The surface this antibody covers is a largely helical stretch of a DUF4164 domain-containing protein from Hyphomicrobiales. It includes helix on either side of a short loop, and its nonpolar side chains are interspersed with polar and charged ones.

The target's sequence is: MAGTRTLSEIEARIGIIQDNIRQLIEQATATSGAESEALVSDRIAQQTEELERLTHERDALAKKTS

We start from this antibody Fv: VH: QVQLVQSGAEVKKPGSSVKVSCKASGGSISKYPISWVRQAPGQGLEWMGWIIKLIGYENYAQKFQGRVIITADESSNTAYMELNSLKSEDTAVYYCAKGALLYSGSGILPLRFALDIWGQGTMVTVSS VL: DIVLTQTPLSLPVSLGDQASISCRSSQSYVFSGGINLLHWYLQKPGQSPKLLIYKASDRASGVPDRFSGSGSGTDFTLKISRVEAEDLGVYFCSQGSRKLTYTFGAGTKLELK

Structure prediction before any mutation:
Amino acid sequence: MAGTRTLSEIEARIGIIQDNIRQLIEQATATSGAESEALVSDRIAQQTEELERLTHERDALAKKTS
Amino acid sequence: QVQLVQSGAEVKKPGSSVKVSCKASGGSISKYPISWVRQAPGQGLEWMGWIIKLIGYENYAQKFQGRVIITADESSNTAYMELNSLKSEDTAVYYCAKGALLYSGSGILPLRFALDIWGQGTMVTVSS
Amino acid sequence: DIVLTQTPLSLPVSLGDQASISCRSSQSYVFSGGINLLHWYLQKPGQSPKLLIYKASDRASGVPDRFSGSGSGTDFTLKISRVEAEDLGVYFCSQGSRKLTYTFGAGTKLELK
């Protein structure tokens, strides 16, 4: 299914997810209500988990190519 | 088990800048909020700002907006606080502190975690 | 922005007394699931602040059970059932805001009579 990602591709995905998280943060500070906050917080947590996975993949790949 | 160790005391002249470092051991700082809090002699605690390096996001107290820059370097596991245009009223102990971060369900927002680990503090004295 | 008002600012006690410290927030702010976003710290003389209570009532690791936190909405209380010498110092409450900022109360100095 998926091929091996390059360091450049991983870093691009990291940037996109960071942008998504920043946008979710701005969205949360503009909204009100406990349910809206919880939903946005859940989305941020999910994106952060993926960001952690990608960061580990980046570090592992950078170690191989250094 | 994270520990935070700050750079040494500084004596500065008015109008200059100071950059205080906060090096973590026992774990990476990138996924945690790192706050900077200062305390003038005999005074209370004053929150300055925070950074979460992993997500590339920082926020500052209104009072310090435009004068403070908070950064972090993943490779050295070190956070920094730079305060510019120093005045005598900036004389204080500057602390870094790590927030507890919960990723499950309740997430980061609105950054309501407790500051569970504190550095030892850095005295910055601003005098002519 | 949120203002936290602590009372009293100075609390003289004898060892063994019960002590009670109040923190009132200018805004009610409760996170999803009823979580109160108010925390308590103790700063002993010459030391960095140390977390005591988080989420209004949860004791931090290593904190004796003579410390208890309570309250919700805008009114919060820290109680010490039997004051010991190591409890002396300045107590701060803190709260985060929807704008991703933090605020500390002015502090309450717990000191011997």
């Amino acid at each position: 299914m998926a091929g091996t990602r390059t360091l450049s591709e991983i870093e691009a995905r990291i940037g996109i997810i960071q942008d998504n998280i920043r946008q979710l943060i701005e969205q949360a500070t503009a909204t009100s209500g406990a349910e809206s906050e919880a939903l946005v917080s859940d989305r941020i947590a999910q994106q952060t988990e993926e960001l952690e996975r990608l960061t580990h993949e980046r570090d592992a790949l950078a170690k191989k190519t250094s | 088990q994270v520990q935070l160790v700050q750079s040494g005391a500084e004596v500065k002249k008015p109008g200059s800048s100071v950059k205080v470092s906060c090096k973590a051991s026992g774990g990476s700082i990138s996924k945690y909020p790192i706050s900077w809090v200062r305390q003038a002699p005999g005074q209370g605690l004053e929150w300055m700002g925070w950074i979460i390096k992993l997500i590339g996001y920082e926020n500052y107290a209104q009072k310090f907006q435009g004068r403070v820059i908070i950064t972090a370097d993943e490779s050295s596991n070190t956070a920094y606080m730079e305060l510019n245009s120093l005045k005598s009223e900036d004389t204080a102990v500057y602390y870094c502190a790590k927030g507890a971060l919960l990723y499950s369900g309740s997430g980061i927002l609105p950054l309501r975690f407790a500051l569970d680990i504190w550095g030892q503090g850095t005295m910055v004295t601003v005098s002519s | 922005d949120i203002v936290l008002t602590q009372t009293p600012l100075s609390l003289p006690v004898s060892l063994g007394d019960q002590a009670s410290i109040s923190c009132r927030s200018s805004q009610s702010y409760v996170f999803s699931g009823g979580i109160n976003l108010l925390h308590w710290y103790l700063q002993k003389p010459g030391q960095s602040p140390k977390l005591l209570i988080y989420k209004a009532s949860d004791r931090a690791s290593g904190v004796p059970d003579r410390f208890s936190g309570s309250g919700s909405g805008t009114d919060f209380t820290l109680k010490i059932s039997r004051v010991e010498a190591e409890d002396l110092g300045v107590y701060f409450c803190s709260q985060g805001s929807r704008k991703l900022t933090y605020t500390f109360g002015a502090g309450t100095k717990l000191e011997l009579k």

Every structure and every change in binding we discuss is a computed prediction, with nothing measured. Residues are numbered sequentially along each chain rather than by an antibody scheme. Antibody residues carry a VH or VL label, and unlabelled numbered residues belong to the target.

In the starting model, CDR-H2 lies against Gln18, Ile21, Arg22, Ile25, Leu51 and Glu52, while VH Glu74, in the framework, forms a salt bridge with Arg58. CDR-H3 reaches Ala28, Glu37, Ile44 and Thr48, and CDR-L1 and CDR-L3 gather around Thr29, Thr31, Glu37 and Ala38. Each trial modifies the best design so far, which we call the parent.

## Trial 1: VL position 96

We begin with VL G96D in CDR-L3, and predicted binding is improved. Neither glycine nor aspartate holds a steady contact with the target, so the changes appear elsewhere. VH Ile55 now packs against Leu51, and VH Pro110 against Ser41 and Ile44. Meanwhile, VH Lys31 loses its salt bridge to Glu52, VH Ile55 its backbone hydrogen bond to Arg22, and VH Ile108 its contact with Ile44. Replacing a flexible glycine may alter how the loops settle, though the contacts do not establish that. This design becomes the parent.

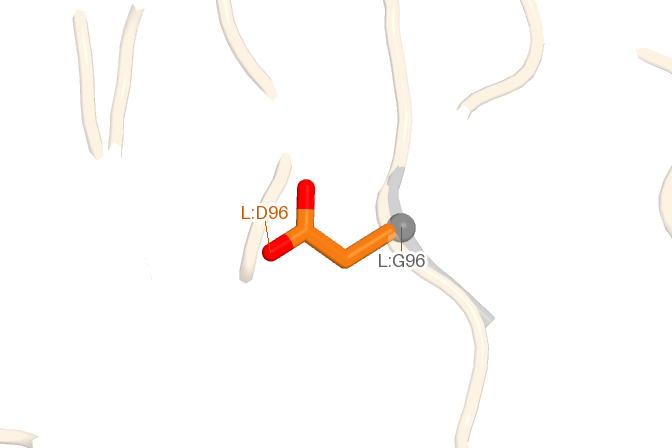
VL G96D, with no target residue near enough to draw; in the close-ups, the old side chain is gray, the new one orange and the target's residues blue. Here and below, any dashes link polar atoms that lie close in one sampled model; the discussion ignores those that don't recur across predictions.

## Trial 2: VH position 57

With VH Y57K in CDR-H2, the antibody is predicted to bind far more weakly. The tyrosine rests against Arg22 and Ile25, whereas the lysine variant cannot be placed on the target with confidence. Plausibly, a broad ring suits these neighbors better than a flexible chain bringing positive charge toward an arginine. We keep the parent.

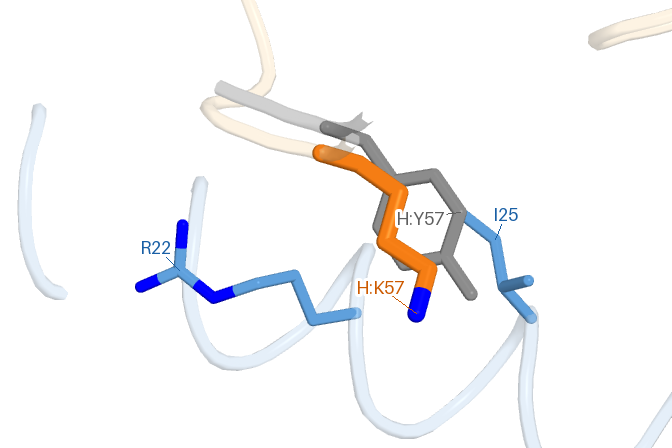
VH Y57K beside Arg22 and Ile25.

## Trial 3: VH 56 and VL 100

Pairing VH G56L in CDR-H2 with VL L100W in CDR-L3 sharply decreases predicted affinity. The glycine's backbone hydrogen bond to Arg22 gives way to leucine packing on Gln18. VL Leu100 only grazes Ile25, while tryptophan presses against Ile25, Ala28 and Ile44.

The antibody also shifts on the target. Among other changes, VH Ile55 regains its backbone bond to Arg22 but leaves Leu51, and the VH Glu74 salt bridge to Arg58 breaks. The added bulk may displace the binder, but we cannot divide the blame, and neither substitution is kept.

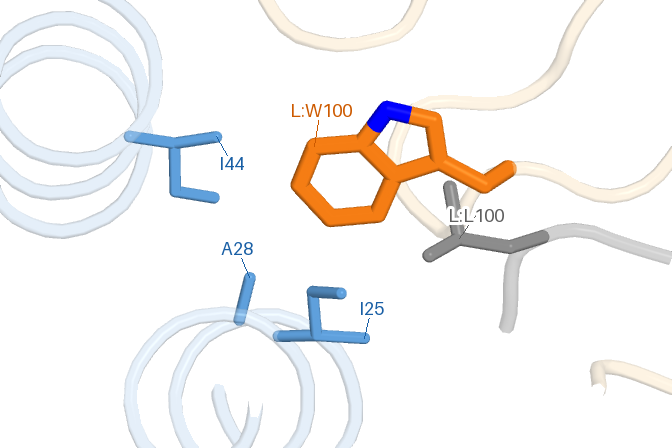
VL L100W with Ile25, Ala28 and Ile44.

## Trial 4: VH 56 and 57

Now VH G56L comes with VH Y57N, and predicted binding is greatly reduced. Again, leucine touches Gln18 and the backbone bond to Arg22 disappears. Asparagine retains Ile25 but lacks the tyrosine's contact with Arg22. Losing both holds on that arginine is a likely cause, although neither substitution is isolated. The parent stands.

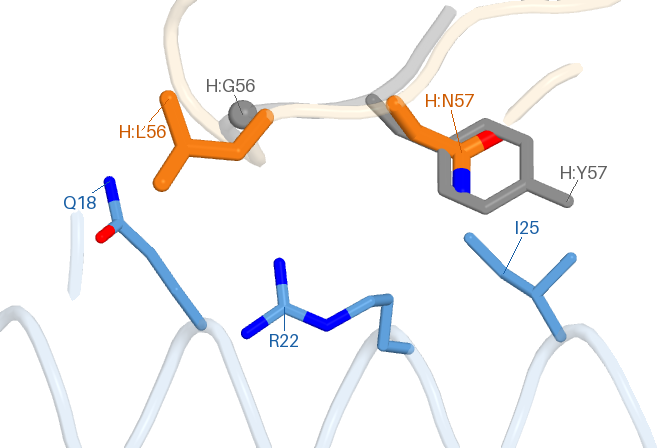
VH G56L and VH Y57N near Gln18, Arg22 and Ile25.

## Trial 5: VL position 31

VL F31Q, in CDR-L1, leaves predicted binding essentially unchanged. The phenylalanine lies against Glu37, glutamine finds no lasting partner, and neighboring VL Ser32 loses its packing on Ala38. These contacts seem to contribute little, perhaps because a nonpolar ring gains little beside a glutamate. We stay with the parent.

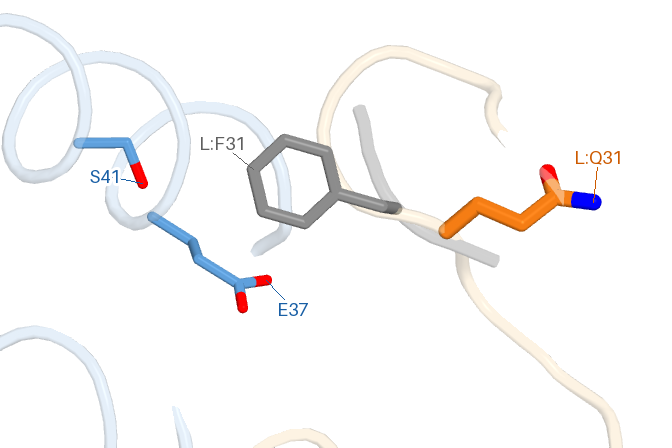
VL F31Q with Glu37 and Ser41.

## Trial 6: VH position 52

After VH I52Y in CDR-H2, the design is predicted to bind more tightly. Isoleucine has no steady target contact, and the longer tyrosine just brushes Thr48. So light a touch hardly explains the gain, and the ring may also support the surrounding loop. We carry the tyrosine forward.

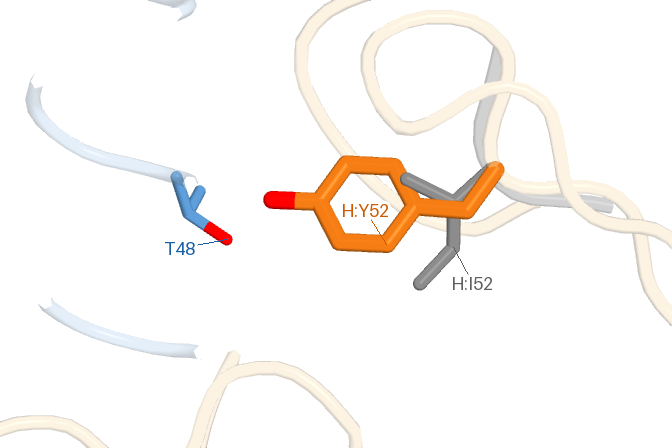
VH I52Y near Thr48.

## Trial 7: VH 52 and 55

Combining VH Y52D and VH I55V brings a large decrease in predicted affinity. Aspartate gives up the light touch on Thr48, and valine, one carbon smaller than isoleucine, keeps Ile21 but no longer reaches Leu51. Elsewhere, VH Leu111 leaves Ile44 and VL Ser32 loses a backbone hydrogen bond to Glu37. VH Arg112 gains a salt bridge to Glu37, evidently without compensating. Thinner nonpolar packing could explain the result, but either substitution might be responsible. Both are dropped.

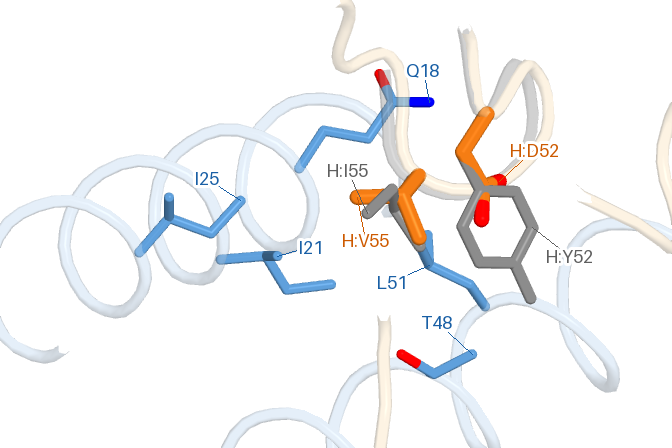
VH Y52D and VH I55V among Gln18, Ile21, Ile25, Thr48 and Leu51.

## Trial 8: VH position 55

Next comes VH I55F, which is predicted to bind much more weakly. Phenylalanine keeps the isoleucine's partners, Ile21 and Leu51, adds Ile44 and Thr48, and makes a backbone hydrogen bond to Arg22. The contacts alone would suggest a gain. Perhaps a rigid, flat ring fits this patch less comfortably than a branched aliphatic chain. Isoleucine stays.

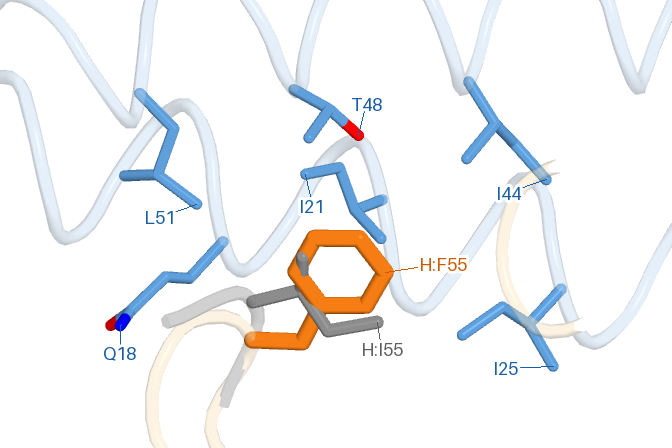
VH I55F among Gln18, Ile21, Ile25, Ile44, Thr48 and Leu51.

## Trial 9: VH position 52

With VH Y52F, predicted affinity is about the same. Removing the hydroxyl also removes the faint contact with Thr48. This suggests that the advantage over the original isoleucine comes from the aromatic ring, with little owed to that contact. The parent keeps its tyrosine.

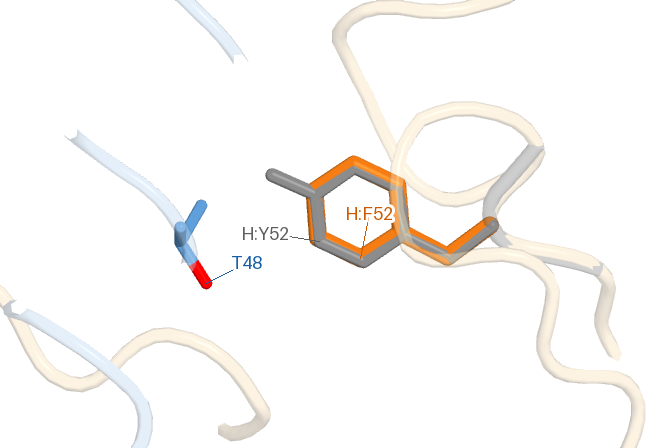
VH Y52F near Thr48.

## Trial 10: VH position 57

For VH Y57V, predicted binding is reduced. Valine still packs on Ile25 but loses Arg22. A tyrosine ring can lie along an arginine side chain, and a short, branched residue probably cannot replace that surface. The loss is milder than with lysine, consistent with valine being nonpolar and uncharged. We discard it.

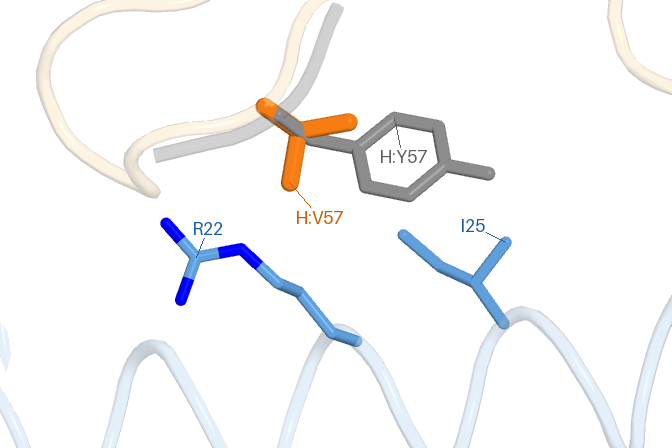
VH Y57V beside Arg22 and Ile25.

## Trial 11: VL position 99

Turning to CDR-L3, VL K99L makes no appreciable difference to predicted binding. Lysine and leucine both pack against Thr29. That contact apparently needs only some hydrocarbon, which either supplies, and not the positive charge. The parent is retained.

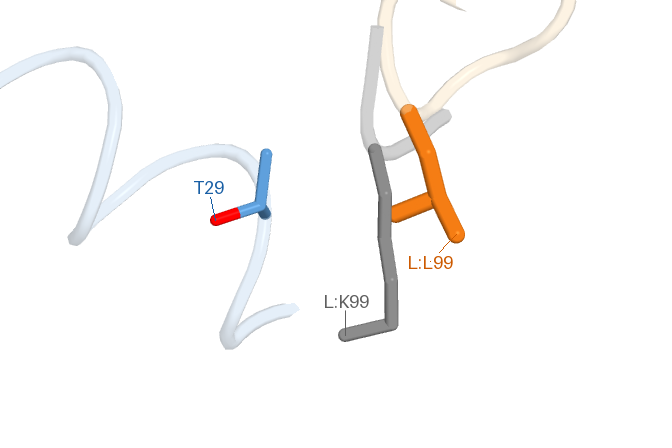
VL K99L next to Thr29.

## Trial 12: VL position 32

VL S32D, in CDR-L1, is predicted to bind about as well as the parent. Aspartate preserves the packing on Ala38 but lacks the serine's backbone hydrogen bond to Glu37. This site seems forgiving, even of a negative charge near the glutamate. With nothing gained, serine remains.

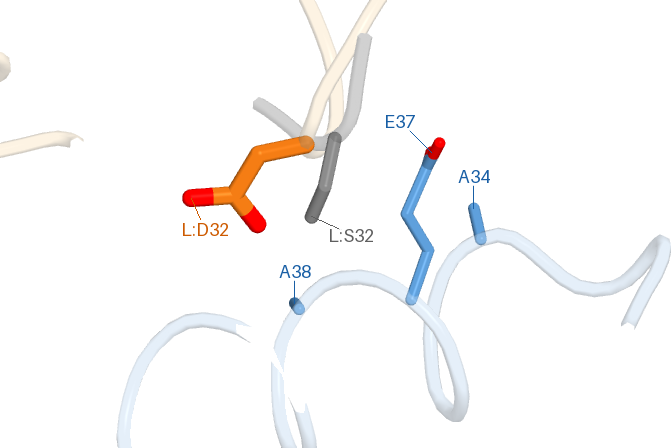
VL S32D with Ala34, Glu37 and Ala38.

## Trial 13: VH 54 and VL 98

When VH L54F in CDR-H2 joins VL R98Y in CDR-L3, predicted affinity decreases steeply. Phenylalanine retains the leucine's backbone hydrogen bond to Gln18 and its packing on Leu51 and Glu52, and adds Thr55. The tyrosine merely skims Thr29, forfeiting the arginine's salt bridge to Glu37.

Also lost are the VH Ile55 contact with Leu51, the VH Glu74 salt bridge to Arg58 and the VL Ser32 backbone bond to Glu37. Crowding in CDR-H2, the missing charge pairs or both could be at work. Neither substitution goes forward.

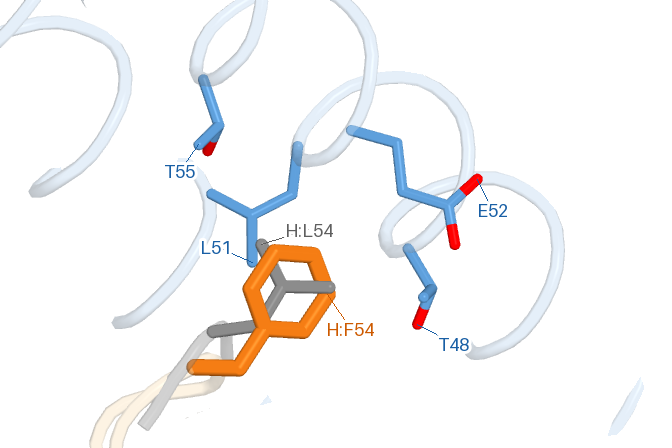
VH L54F with Thr48, Leu51, Glu52 and Thr55.

## Trial 14: VH position 55

VH I55H is predicted to bind far more weakly. Isoleucine sits against Ile21 and Leu51, but histidine yields no reliable bound arrangement to inspect. A polar ring is probably a poor match for those nonpolar neighbors, and the phenylalanine result suggests that ring shape is itself a problem. The parent is unchanged.

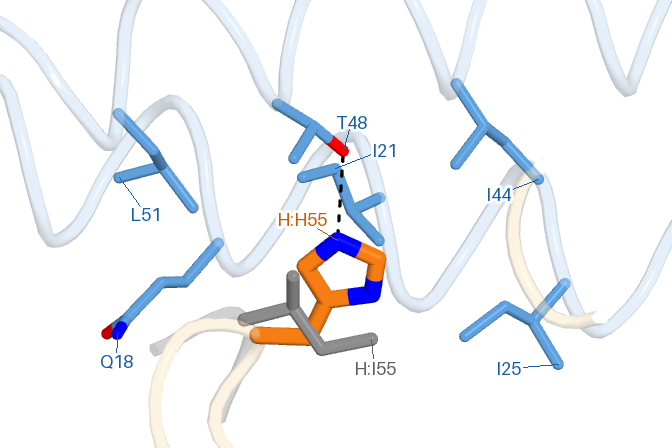
VH I55H among Gln18, Ile21, Ile25, Ile44, Thr48 and Leu51.

## Trial 15: VH 54 and VL 100

Together, VH L54Y and VL L100Q leave predicted binding severely reduced. In the parent, VH Leu54 engages Gln18, Leu51 and Glu52, and VL Leu100 lightly touches Ile25. The variant's placement is too uncertain to assign new contacts. Both pairs containing an aromatic at VH 54 fare badly, hinting at a size limit, but the accompanying substitutions prevent a firm conclusion. We keep both leucines.

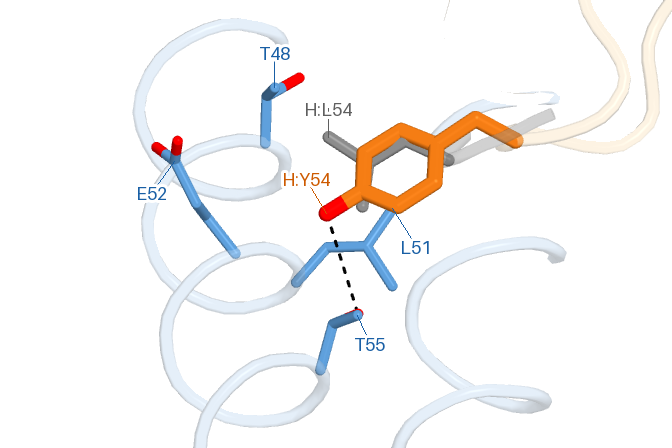
VH L54Y with Thr48, Leu51, Glu52 and Thr55.

## Trial 16: VH 57 and VL 30

VH Y57V returns alongside VL V30N in CDR-L1, and predicted affinity decreases. As before, valine at VH 57 holds Ile25 without Arg22. At VL 30, old and new residues alike only graze Glu37. Packing is also lost between VH Leu111 and Ile44, VL Tyr29 and Glu37, and VL Ser32 and Ala38. Since VH Y57V alone gives a comparable decline, it probably accounts for most of this one. We set the pair aside.

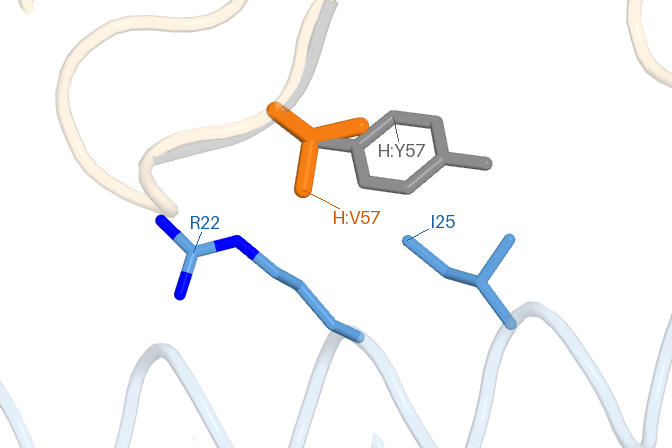
VH Y57V with Arg22 and Ile25.

## Trial 17: VH 103 and VL 102

With VH Y103S in CDR-H3 and VL Y102I in CDR-L3, predicted binding is improved. Neither position steadily touches the target in the parent or the variant. The new contact lies elsewhere, a hydrogen bond from VL Ser32 to the backbone of Ala34. Removing the bulky rings may let the loops settle differently, but the contacts leave the cause open, and neither substitution can be credited alone. Both are kept.

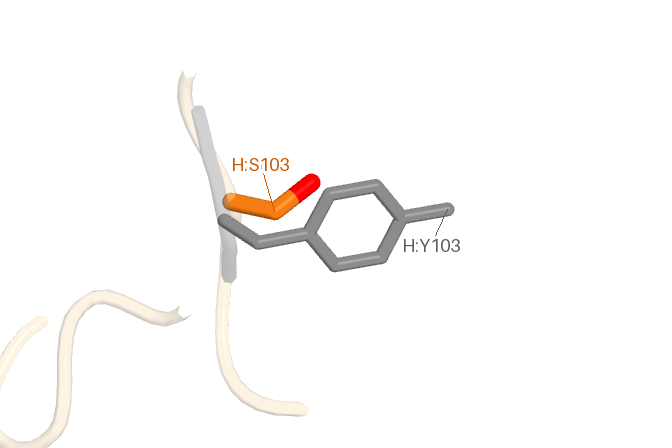
VH Y103S, with no target residue close enough to be drawn.

## What this target wants

The best design overall comes from trial 17 and carries VH I52Y, VH Y103S, VL G96D and VL Y102I. It is predicted to bind much more tightly than the starting antibody, and its interface is modelled with confidence.

Its sequence is: VH: QVQLVQSGAEVKKPGSSVKVSCKASGGSISKYPISWVRQAPGQGLEWMGWIYKLIGYENYAQKFQGRVIITADESSNTAYMELNSLKSEDTAVYYCAKGALLSSGSGILPLRFALDIWGQGTMVTVSS VL: DIVLTQTPLSLPVSLGDQASISCRSSQSYVFSGGINLLHWYLQKPGQSPKLLIYKASDRASGVPDRFSGSGSGTDFTLKISRVEAEDLGVYFCSQDSRKLTITFGAGTKLELK

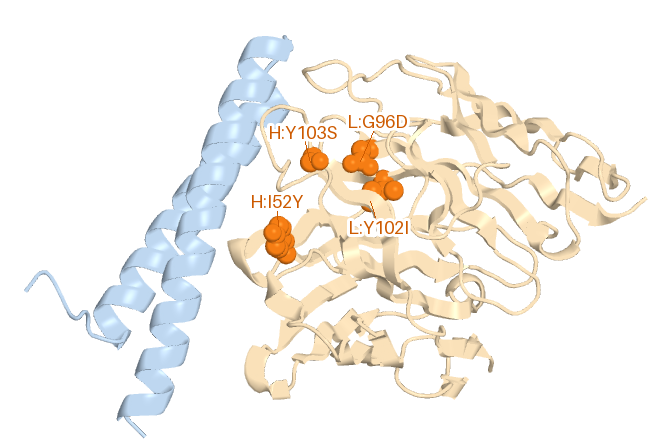
The whole final complex, with the target pale blue, the binder pale orange and the side chains that differ from the start as orange spheres.

The predictions favor preserving the close fit of CDR-H2. The clearest preferences are isoleucine at VH 55, against Ile21, Thr48 and Leu51, and tyrosine at VH 57, across Arg22 and Ile25. At VH 52, either tyrosine or phenylalanine serves. Leucine at VH 54 and glycine at VH 56, whose backbones bond to Gln18 and Arg22 respectively, also look worth keeping, though they are only ever changed in pairs with other substitutions.

Around that core, nonpolar VH Pro110 covers Ile44 and Ala45, and VH Leu111 meets Ile25. VH Glu74 complements the charge of Arg58, while VL Arg98 and VL Tyr29 engage Glu37, although their individual contributions are untested. VL 31, 32 and 99 tolerate the replacements tried.

The predictions argue against rings at VH 55, against short or positively charged side chains at VH 57, and against adding bulk just to make more contacts. They favor preserving the well-fitted core and exploring nearby loop positions that touch the target little or not at all, which is where every retained substitution lies.